A single tryptophan stands out on the surface this binder has to cover: broad, flat and greasy, on a helix otherwise crowded with charged side chains. The target is a GCN5-related N-acetyltransferase from Candidatus Berkelbacteria, a member of a large family of enzymes that move acetyl groups from acetyl-CoA onto other molecules.

Target sequence: MMITKPIAKFISKSGKEIEIHLPSLEKVPELLTFVNRLTKEDTFLSLTGDPKTLAEEETWIKNTILNMKASRSFVCWAIYNSKIVGDCSINRGGTRDWHVGKMGLMVDQEFRRDGVGGYLLEYVLSQAKKMDIKIVSLDVFSDNTIAIKLYEKMGFKKYALLPNGLYRQNKYSDAIKMYRQL

Starting binder, a 93-residue minibinder: DRADLEDLVFYAILFLFDNDSDTEEVRARRRRLAARLAALASPYSGRFAFFLRALAAALSSRSPGTLRALRRFARDLVPFWQSFFGSSDRRRR

Predicted starting complex, target first:
């Protein structure tokens, strides 16, 4: 049996030892638990609808591993006490925007404001630079002010706003796009 | 069945990316994968059967000096794997 090793470690603001791992198939149950927990919270995430299954998350991890091998994406997980508590990703565009990466960040509610999101974001941005990605973009709800402040602190700038472009909890919010050059 | 094929094709593509040695153990593993793919391709036709045969042929290649070509081929296969087995998961950024 092969034990996966972290690719980085850091201490959170509250003193927790957080490990950074690449996605692996031995963590399918942990990913399932993480994703379904976030879906129930009805957060600013695109995760909606019915709970995911083990088979769905297994296929997602396989797809992710292949995309990483093909240099189409980079994904890593923040792990604490053997649980996935954060996921950060960057995915390339197509032929004409191969130099552009689209970023996503998901952090467990308990670990928000504890430095995990910032560490994950910075780690993924450093990997994106190694991949020769030149521009990173992301989407965010206008009322997710905590996330917007984090992104601005990390050098992202707003560049587009679509009025009422997002829907959540029976409410429309503006869809904000932000970018950073690497 | 379909699930077994998904795994087999995934590991076969992954193997084309990860060719870190040319030992007899690695060559034997390539031959086993190629044989299983050929057997599973037999009842299929069309683009899926062509994909499975192309992958089996790449695994059977004896041209180690073309490692860059094999990795490029594996890279080109990822969209096909995704079209046959994968689904998009639109996660919040």

That tryptophan is the target's W60. Around it on the same stretch sit the acids E57 and E58, the lysines K62 and K69, the polar N63 and N67, and a greasy strip made by I65, L66 and A70. The starting binder covered this surface with two helices and a tail. On helix 1, F10, I13, L14 and F17 lay along the greasy strip, while E6, D7 and D18 faced lysines. On helix 4, V78, W81 and Q82 met L66, N63 and N67. In the tail, the binder's R91 paired with E57 and covered W60.

Everything below, structures and outcomes alike, was computed, not measured. Each design was built on the best design so far and compared with it.

### Design 1: positions 7, 11 and 14

This design made three changes on helix 1: D to Q at position 7, Y to L at position 11 and L to K at position 14. The variant was predicted to bind the target far less tightly than the best design so far, which here was the starting binder. Before the changes, D7 formed a salt bridge with the target's K62, despite having the like-charged E58 nearby. Y11 only grazed L25, and L14 lay against K69. The variant's pose was too uncertain to read new contacts from. One likely factor is charge: glutamine cannot pair with K62 as an acid does, and a lysine at position 14 faces another lysine. The starting binder was kept.

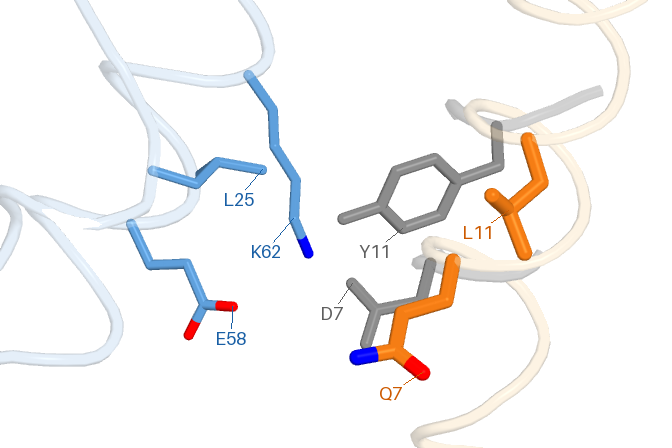
D to Q at position 7 and Y to L at position 11, laid onto the earlier design's pose, with the old side chains in gray, the new ones in orange and the target's L25, E58 and K62 in blue. Each close-up shows one of several predicted models, with close polar atoms joined by dashes; the text goes by what most predictions agree on, which may be fewer bonds.

### Design 2: positions 17, 79 and 90

Here the changes were F to L at position 17 on helix 1, P to E at position 79 on helix 4, and R to F at position 90 in the tail. Versus the best design so far, this combination was predicted to bind far worse. F17 had covered the target's K69 and A70; L17 only skimmed K69. P79 lost its slight touch on R72, while F90 swapped a faint contact with S46 for a fuller one with the target's N91. The binder's R75 also moved from A70 to W98. Leucine is smaller than phenylalanine and has no ring, which may explain the thinner cover at position 17. None of the changes was carried forward.

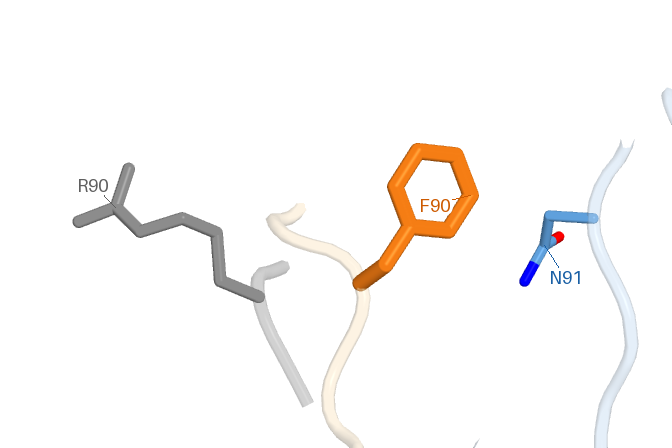
R to F at position 90, with the target's N91.

### Design 3: positions 10 and 92

F to L at position 10 on helix 1 and R to Y at position 92 in the tail, applied to this binder, were modelled as yielding a much looser binder of the target. F10 had been one of the broadest contacts, reaching L25, K62, I65 and L66. R92 had used its side chain to hydrogen bond to the backbone of the target's F44, and it also lay against F44, L45 and S46. No dependable pose came back for the variant, so the replacements' contacts are unknown. Losing an aromatic ring at position 10 and a positive charge at position 92 may both have mattered, but this design can't separate them. The starting binder stayed in place.

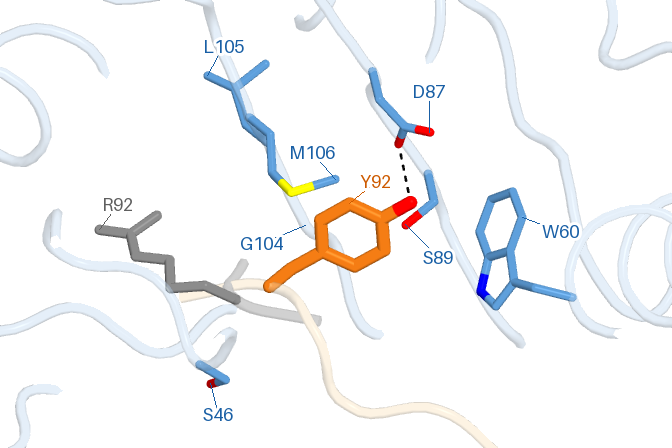
R to Y at position 92, with the target's S46, W60, D87, S89, G104, L105 and M106.

### Design 4: positions 81 and 91

This design changed W to R at position 81 on helix 4 and R to S at position 91 in the tail. In this variant, recognition of the target was predicted to be far poorer than in the best design so far. W81 had rested on K62, N63 and L66. R91 had held a salt bridge with E57 while lying over W60 and M106. The variant's placement was not reliable enough to show what took over. A plausible reading is charge at both ends: an arginine at position 81 sits near the positive K62, and serine cannot pair with E57. Neither change was kept.

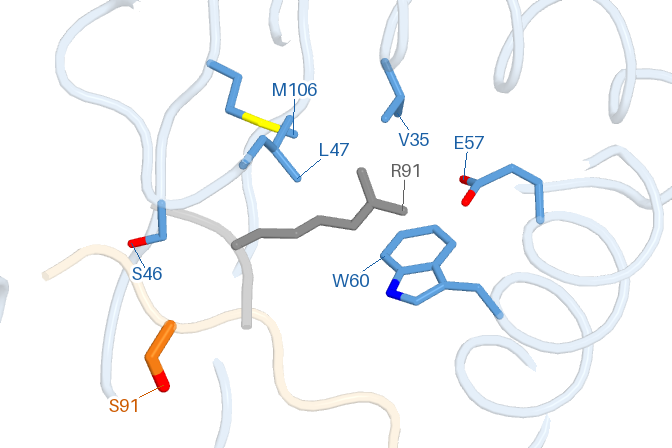
R to S at position 91, laid onto the earlier design's pose, with the target's V35, S46, L47, E57, W60 and M106.

### Design 5: positions 10 and 91

The two changes were F to N at position 10 and R to Y at position 91. The variant was expected to bind the target far less tightly than the best design so far. The contacts at stake were F10's broad cover of L25, K62, I65 and L66, and R91's pairing with E57 beside W60 and M106. Again the model gave no trustworthy pose. Asparagine is small and polar, so it probably suits the greasy patch around I65 and L66 poorly. Tyrosine could still offer W60 a ring, but not a charge for E57. The starting binder remained the reference.

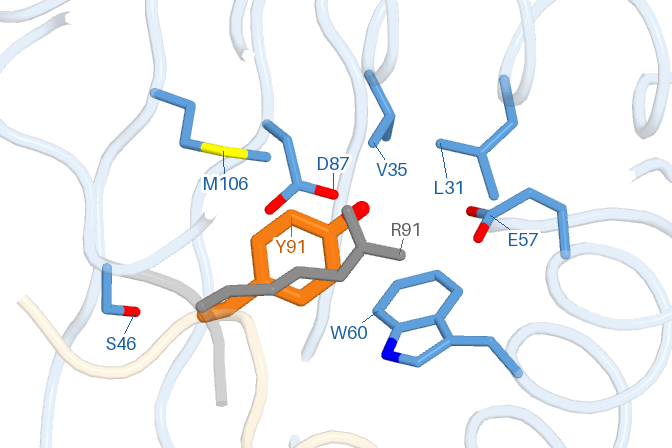
R to Y at position 91, with the target's L31, V35, S46, E57, W60, D87 and M106.

### Design 6: positions 81 and 82

Two neighbors on helix 4 changed together: W to Y at position 81 and Q to I at position 82. Versus the best design so far, the pair was predicted to bind better. W81 had covered K62, N63 and L66; Y81 kept only L66. Q82 had hydrogen bonded to N63 and N67; I82 simply lay against N63. Elsewhere, the binder's E6 lost its salt bridge with K62. On paper that is a smaller set of contacts, so the contacts don't explain the gain. Both changes were carried forward, and this became the best design so far.

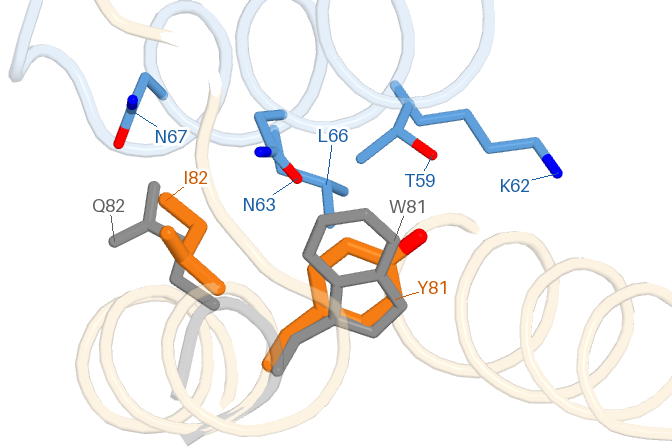
W to Y at position 81 and Q to I at position 82, with the target's T59, K62, N63, L66 and N67.

### Design 7: positions 14, 85 and 93

L to Y at position 14, F to Y at position 85 and R to K at position 93, applied to this binder, were predicted to yield a much looser binder of the target. L14 had sat against L66 and K69; Y14 reached M2, I65 and K69 instead. F85, near the end of helix 4, lost a faint touch on T59. In the tail, R93 had merely grazed S46, while K93 formed a salt bridge with D139 and also met F141. Tyrosine is bulkier and more polar than leucine, which may have cost the contact with L66. The new salt bridge evidently did not make up the difference in the prediction. The design 6 binder was kept.

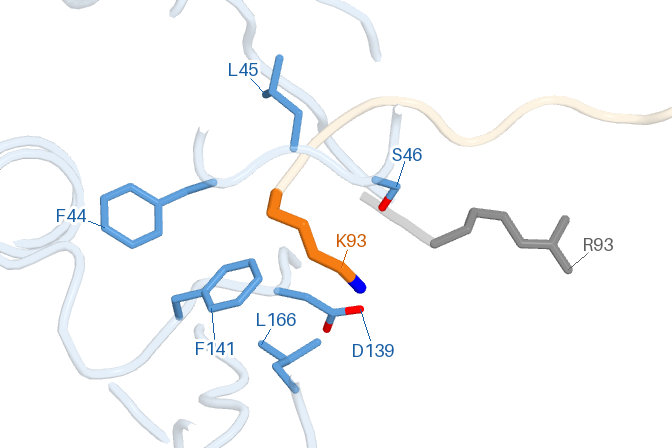
R to K at position 93, with the old binder laid onto the new pose and the target's F44, L45, S46, D139, F141 and L166.

### Design 8: positions 79, 88 and 92

The changes were P to D at position 79, S to D at position 88 and R to K at position 92. In this variant, recognition of the target was predicted to be poorer than in the best design so far. P79 had lain against the target's R72, and D79 formed a salt bridge with it, as opposite charges can. Position 88 touched nothing before or after. R92 had hydrogen bonded to S46 through its own backbone; K92 only skimmed that residue. Losing that bond may have outweighed the new salt bridge, though the three changes can't be told apart. None was carried forward.

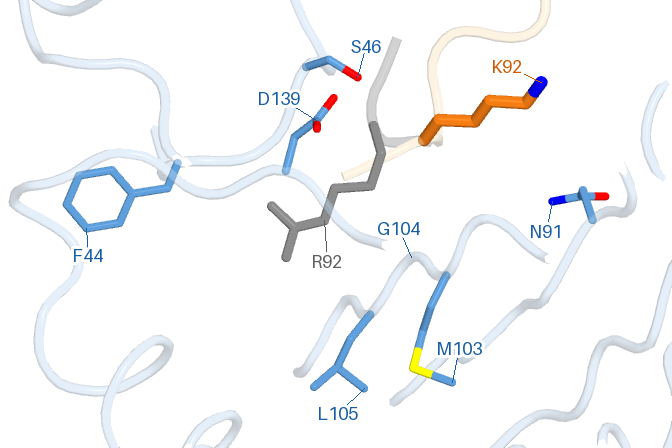
R to K at position 92, with the target's F44, S46, N91, M103, G104, L105 and D139.

### Design 9: positions 85 and 93

This design placed two histidines, F to H at position 85 and R to H at position 93. The variant was predicted to bind the target far less tightly than the best design so far. H85 actually made fuller contact with T59 than F85 had, and H93 left S46 for a light touch on D139. Meanwhile, E6 lost its hydrogen bond to T59. That lost bond may have contributed, but it looks too small to account for so large a drop. The best design so far did not change.

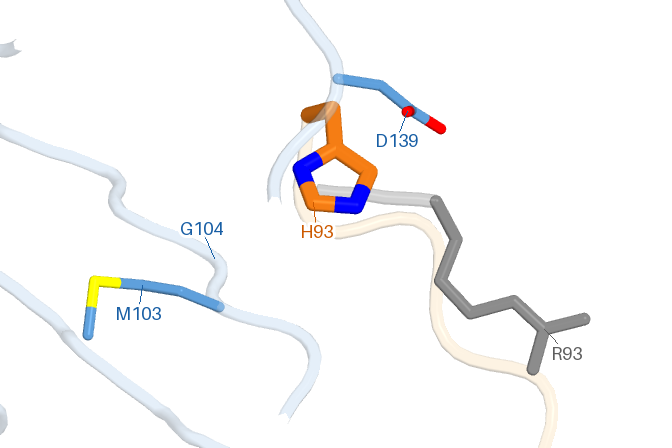
R to H at position 93, with the old binder laid onto the new pose and the target's M103, G104 and D139.

### Design 10: positions 81 and 91

Position 81 changed from Y to R, and position 91 from R to P. Versus the best design so far, the variant was modelled as binding far worse. Y81 had rested on L66; R81 gave that up for a hydrogen bond to N63. R91 had covered W60 and M106; P91 only brushed T39. A charged arginine is probably a poor stand-in for an aromatic ring beside a leucine, and the tail lost its cover of W60 as well. Both changes were dropped.

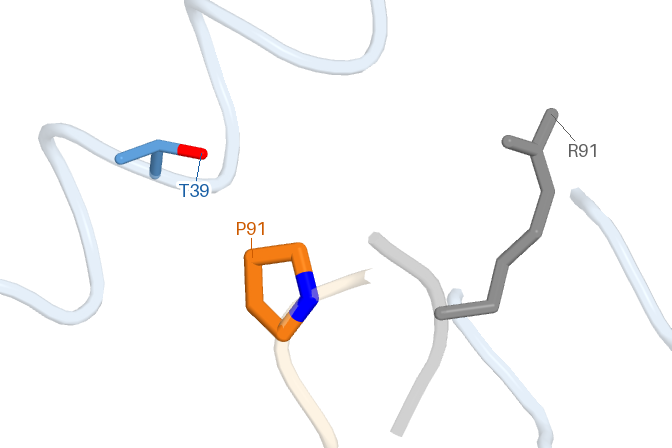
R to P at position 91, with the old binder laid onto the new pose and the target's T39.

### Design 11: positions 78, 81 and 92

V to A at position 78, Y to F at position 81 and R to K at position 92, applied to this binder, were predicted to yield a looser binder of the target. V78 had met L66, N67 and A70, while A78 reached only L66. F81 spread wider than Y81, over K62, N63 and L66, and E6 regained its salt bridge with K62. K92 lost the backbone hydrogen bond to S46, lightly touching S46 and T48. Alanine's smaller side chain may explain the lost cover at position 78. The design 6 binder still stood.

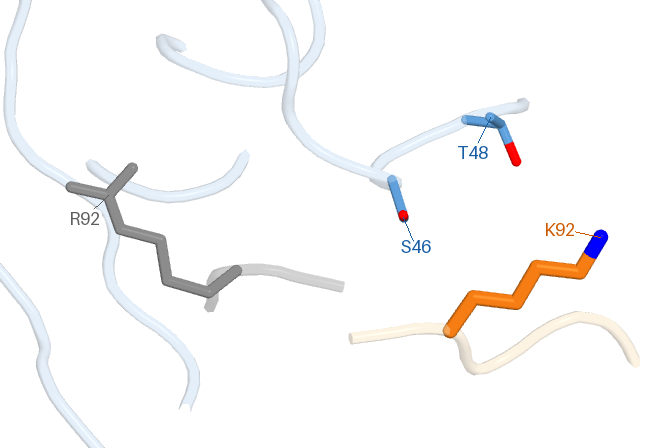
R to K at position 92, with the old binder laid onto the new pose and the target's S46 and T48.

### Design 12: positions 6 and 10

Both changes were on helix 1: E to Q at position 6 and F to I at position 10. In this variant, recognition of the target was predicted to be far poorer than in the best design so far. E6 had hydrogen bonded to T59 and lain against K62, and F10 had kept its wide cover of L25, K62, I65 and L66. The new pose was too doubtful to interpret. Glutamine lacks the negative charge that suits K62, and isoleucine is greasy but has no ring, so either change could have hurt. Neither was kept.

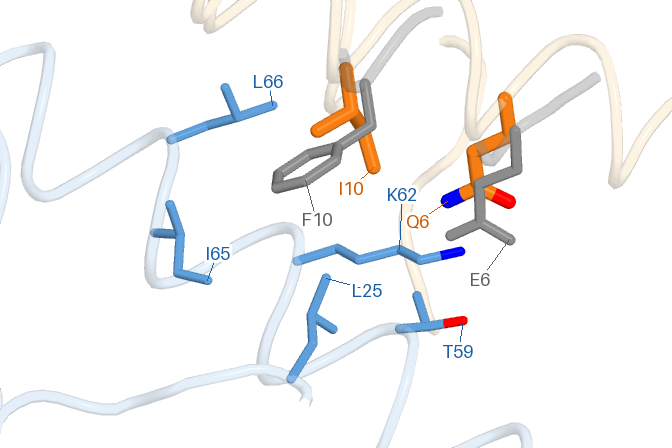
F to I at position 10 and E to Q at position 6, with the target's L25, T59, K62, I65 and L66.

### Design 13: positions 17, 75 and 79

The changes were F to N at position 17, R to H at position 75 and P to F at position 79. The variant was expected to bind the target far less tightly than the best design so far. F17 had covered K69 and A70, R75 had also leaned on A70, and P79 had met R72. The model could not settle on a pose for the variant. Swapping a large greasy side chain for a small polar one at position 17 is a likely cost, though the other two changes may share it. The best design so far was unchanged.

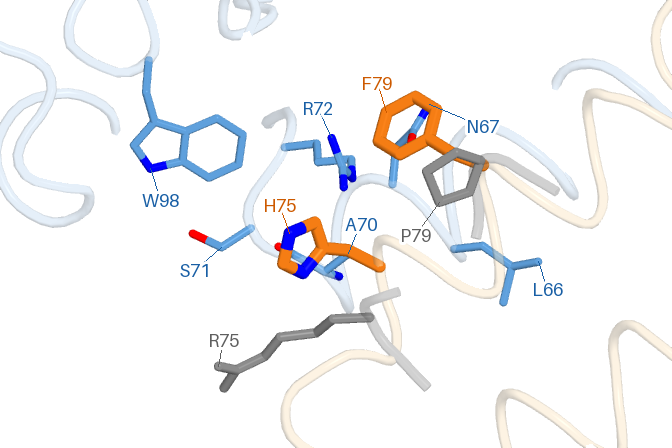
R to H at position 75 and P to F at position 79, laid onto the earlier design's pose, with the target's L66, N67, A70, S71, R72 and W98.

### Design 14: positions 85 and 87

Here F became A at position 85, and S became E at position 87. Versus the best design so far, the variant was predicted to bind worse. F85 had only a slight touch on T59, which A85 lost, and position 87 met nothing in either version. E6 also lost its hydrogen bond to T59. These are small differences, and the contacts only partly explain the result. Both changes were set aside.

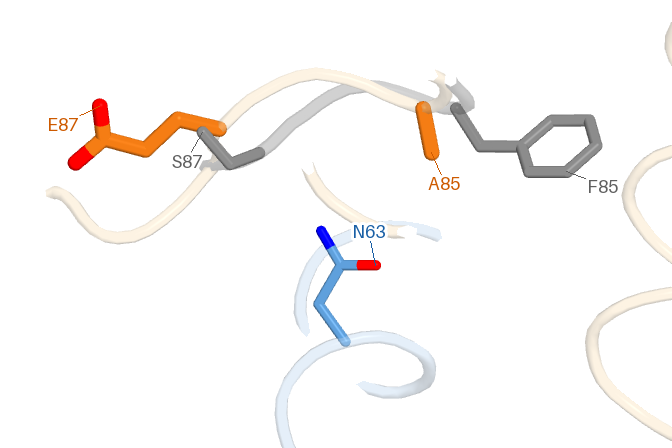
S to E at position 87 and F to A at position 85, with the target's N63.

### Design 15: positions 3, 82 and 91

A to K at position 3, I to N at position 82 and R to N at position 91, applied to this binder, were predicted to yield a tighter binder of the target. A3 had touched nothing; K3 formed a salt bridge with E58, though the like-charged K62 was close. I82 had lain against N63, while N82 hydrogen bonded to N67. R91 gave up W60 and M106, and N91 only grazed K102, M103 and G104. The whole pose shifted: V78 gained R72, Y81 gained N63 and R93 gained M106, while P79 lost R72. The new opposite-charge pair at position 3 is a plausible contributor, but the changes came together. All three were carried forward, giving a new best design so far.

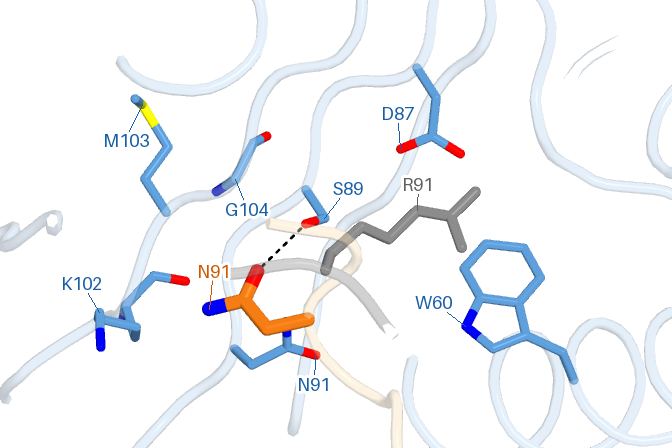
R to N at position 91, with the target's W60, D87, S89, N91, K102, M103 and G104.

### Design 16: positions 22 and 90

This design changed D to S at position 22, in a loop, and R to A at position 90, in the tail. In this variant, recognition of the target was predicted to be about equal to that of the best design so far. D22 had no contact to lose, and R90 had only brushed W60 and N67. R93 also let go of M106. With so little riding on either side chain, a near tie is unsurprising. The changes were not carried forward.

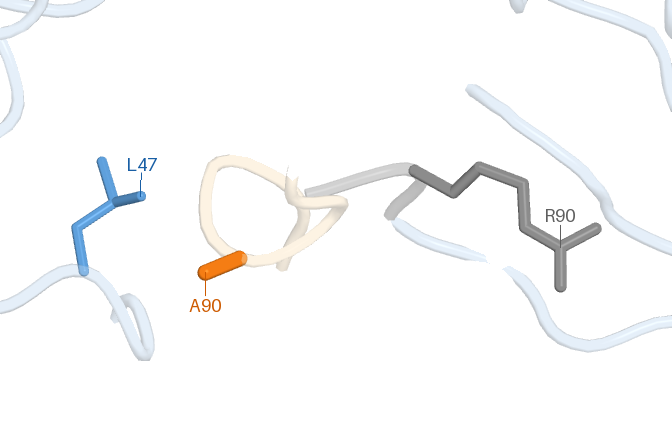
R to A at position 90, with the old binder laid onto the new pose and the target's L47.

### Design 17: positions 11, 64 and 82

The changes were Y to D at position 11, P to D at position 64 and N to Q at position 82. The variant was predicted to bind the target less tightly than the best design so far. Y11 lost a faint touch on L25, and position 64 met nothing before or after. Q82 kept the hydrogen bond to N67 and added contact with N63, so position 82 looked no poorer. The losses were elsewhere: E6 let go of T59, and V78 let go of N67 and A70. Those may account for the drop, but what set them off is unclear. None of the changes was kept.

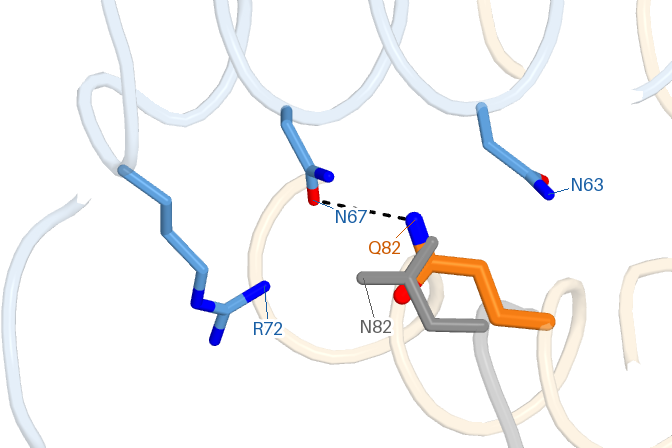
N to Q at position 82, with the target's N63, N67 and R72.

### The best design overall

The best design overall was the one from design 15, predicted to bind better than the starting binder. It differs at four positions: K3, Y81, N82 and N91.

Final binder: DRKDLEDLVFYAILFLFDNDSDTEEVRARRRRLAARLAALASPYSGRFAFFLRALAAALSSRSPGTLRALRRFARDLVPFYNSFFGSSDRNRR

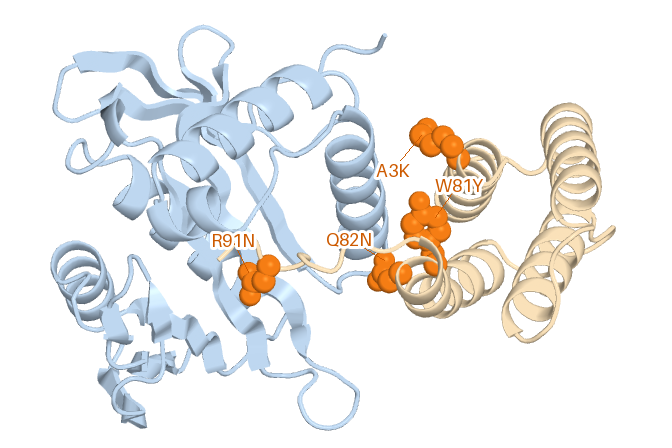
The whole final complex, with the target in pale blue, the binder in pale orange and the side chains that differ from the start as orange spheres.

### What this target wants from a binder

The predictions favor a greasy face on helix 1, set against the target's I65, L66 and A70. F10 and F17 are the safest choices there, and L14 belongs with them. Every replacement tried at these three positions came in a design that fared far worse, though always alongside other changes.

Around that face, charge should be matched. Acids at positions 6 and 7 suit K62, and a lysine at position 3 can pair with E58. On helix 4, position 81 favors an aromatic side chain: tyrosine appeared in the better designs, and both designs with arginine fell far behind. Position 82 was more forgiving, with isoleucine and then asparagine both arriving in improved designs. V78 and P79 are best left alone, as is F85, even though its contacts with the target are too slight to say why.

In the tail, W60 and E57 seem to want an arginine, but not at one fixed position. In the final model R92 fills the role R91 had at the start, which may be why asparagine was tolerated at position 91. Changes at positions 92 and 93 only ever appeared in weaker designs, so those arginines are worth keeping, while position 90 looks free to vary to something small. Above all, the predictions advise against putting polar or charged side chains on the greasy strip, and against counting a new salt bridge at the edge as payment for contact lost at the center.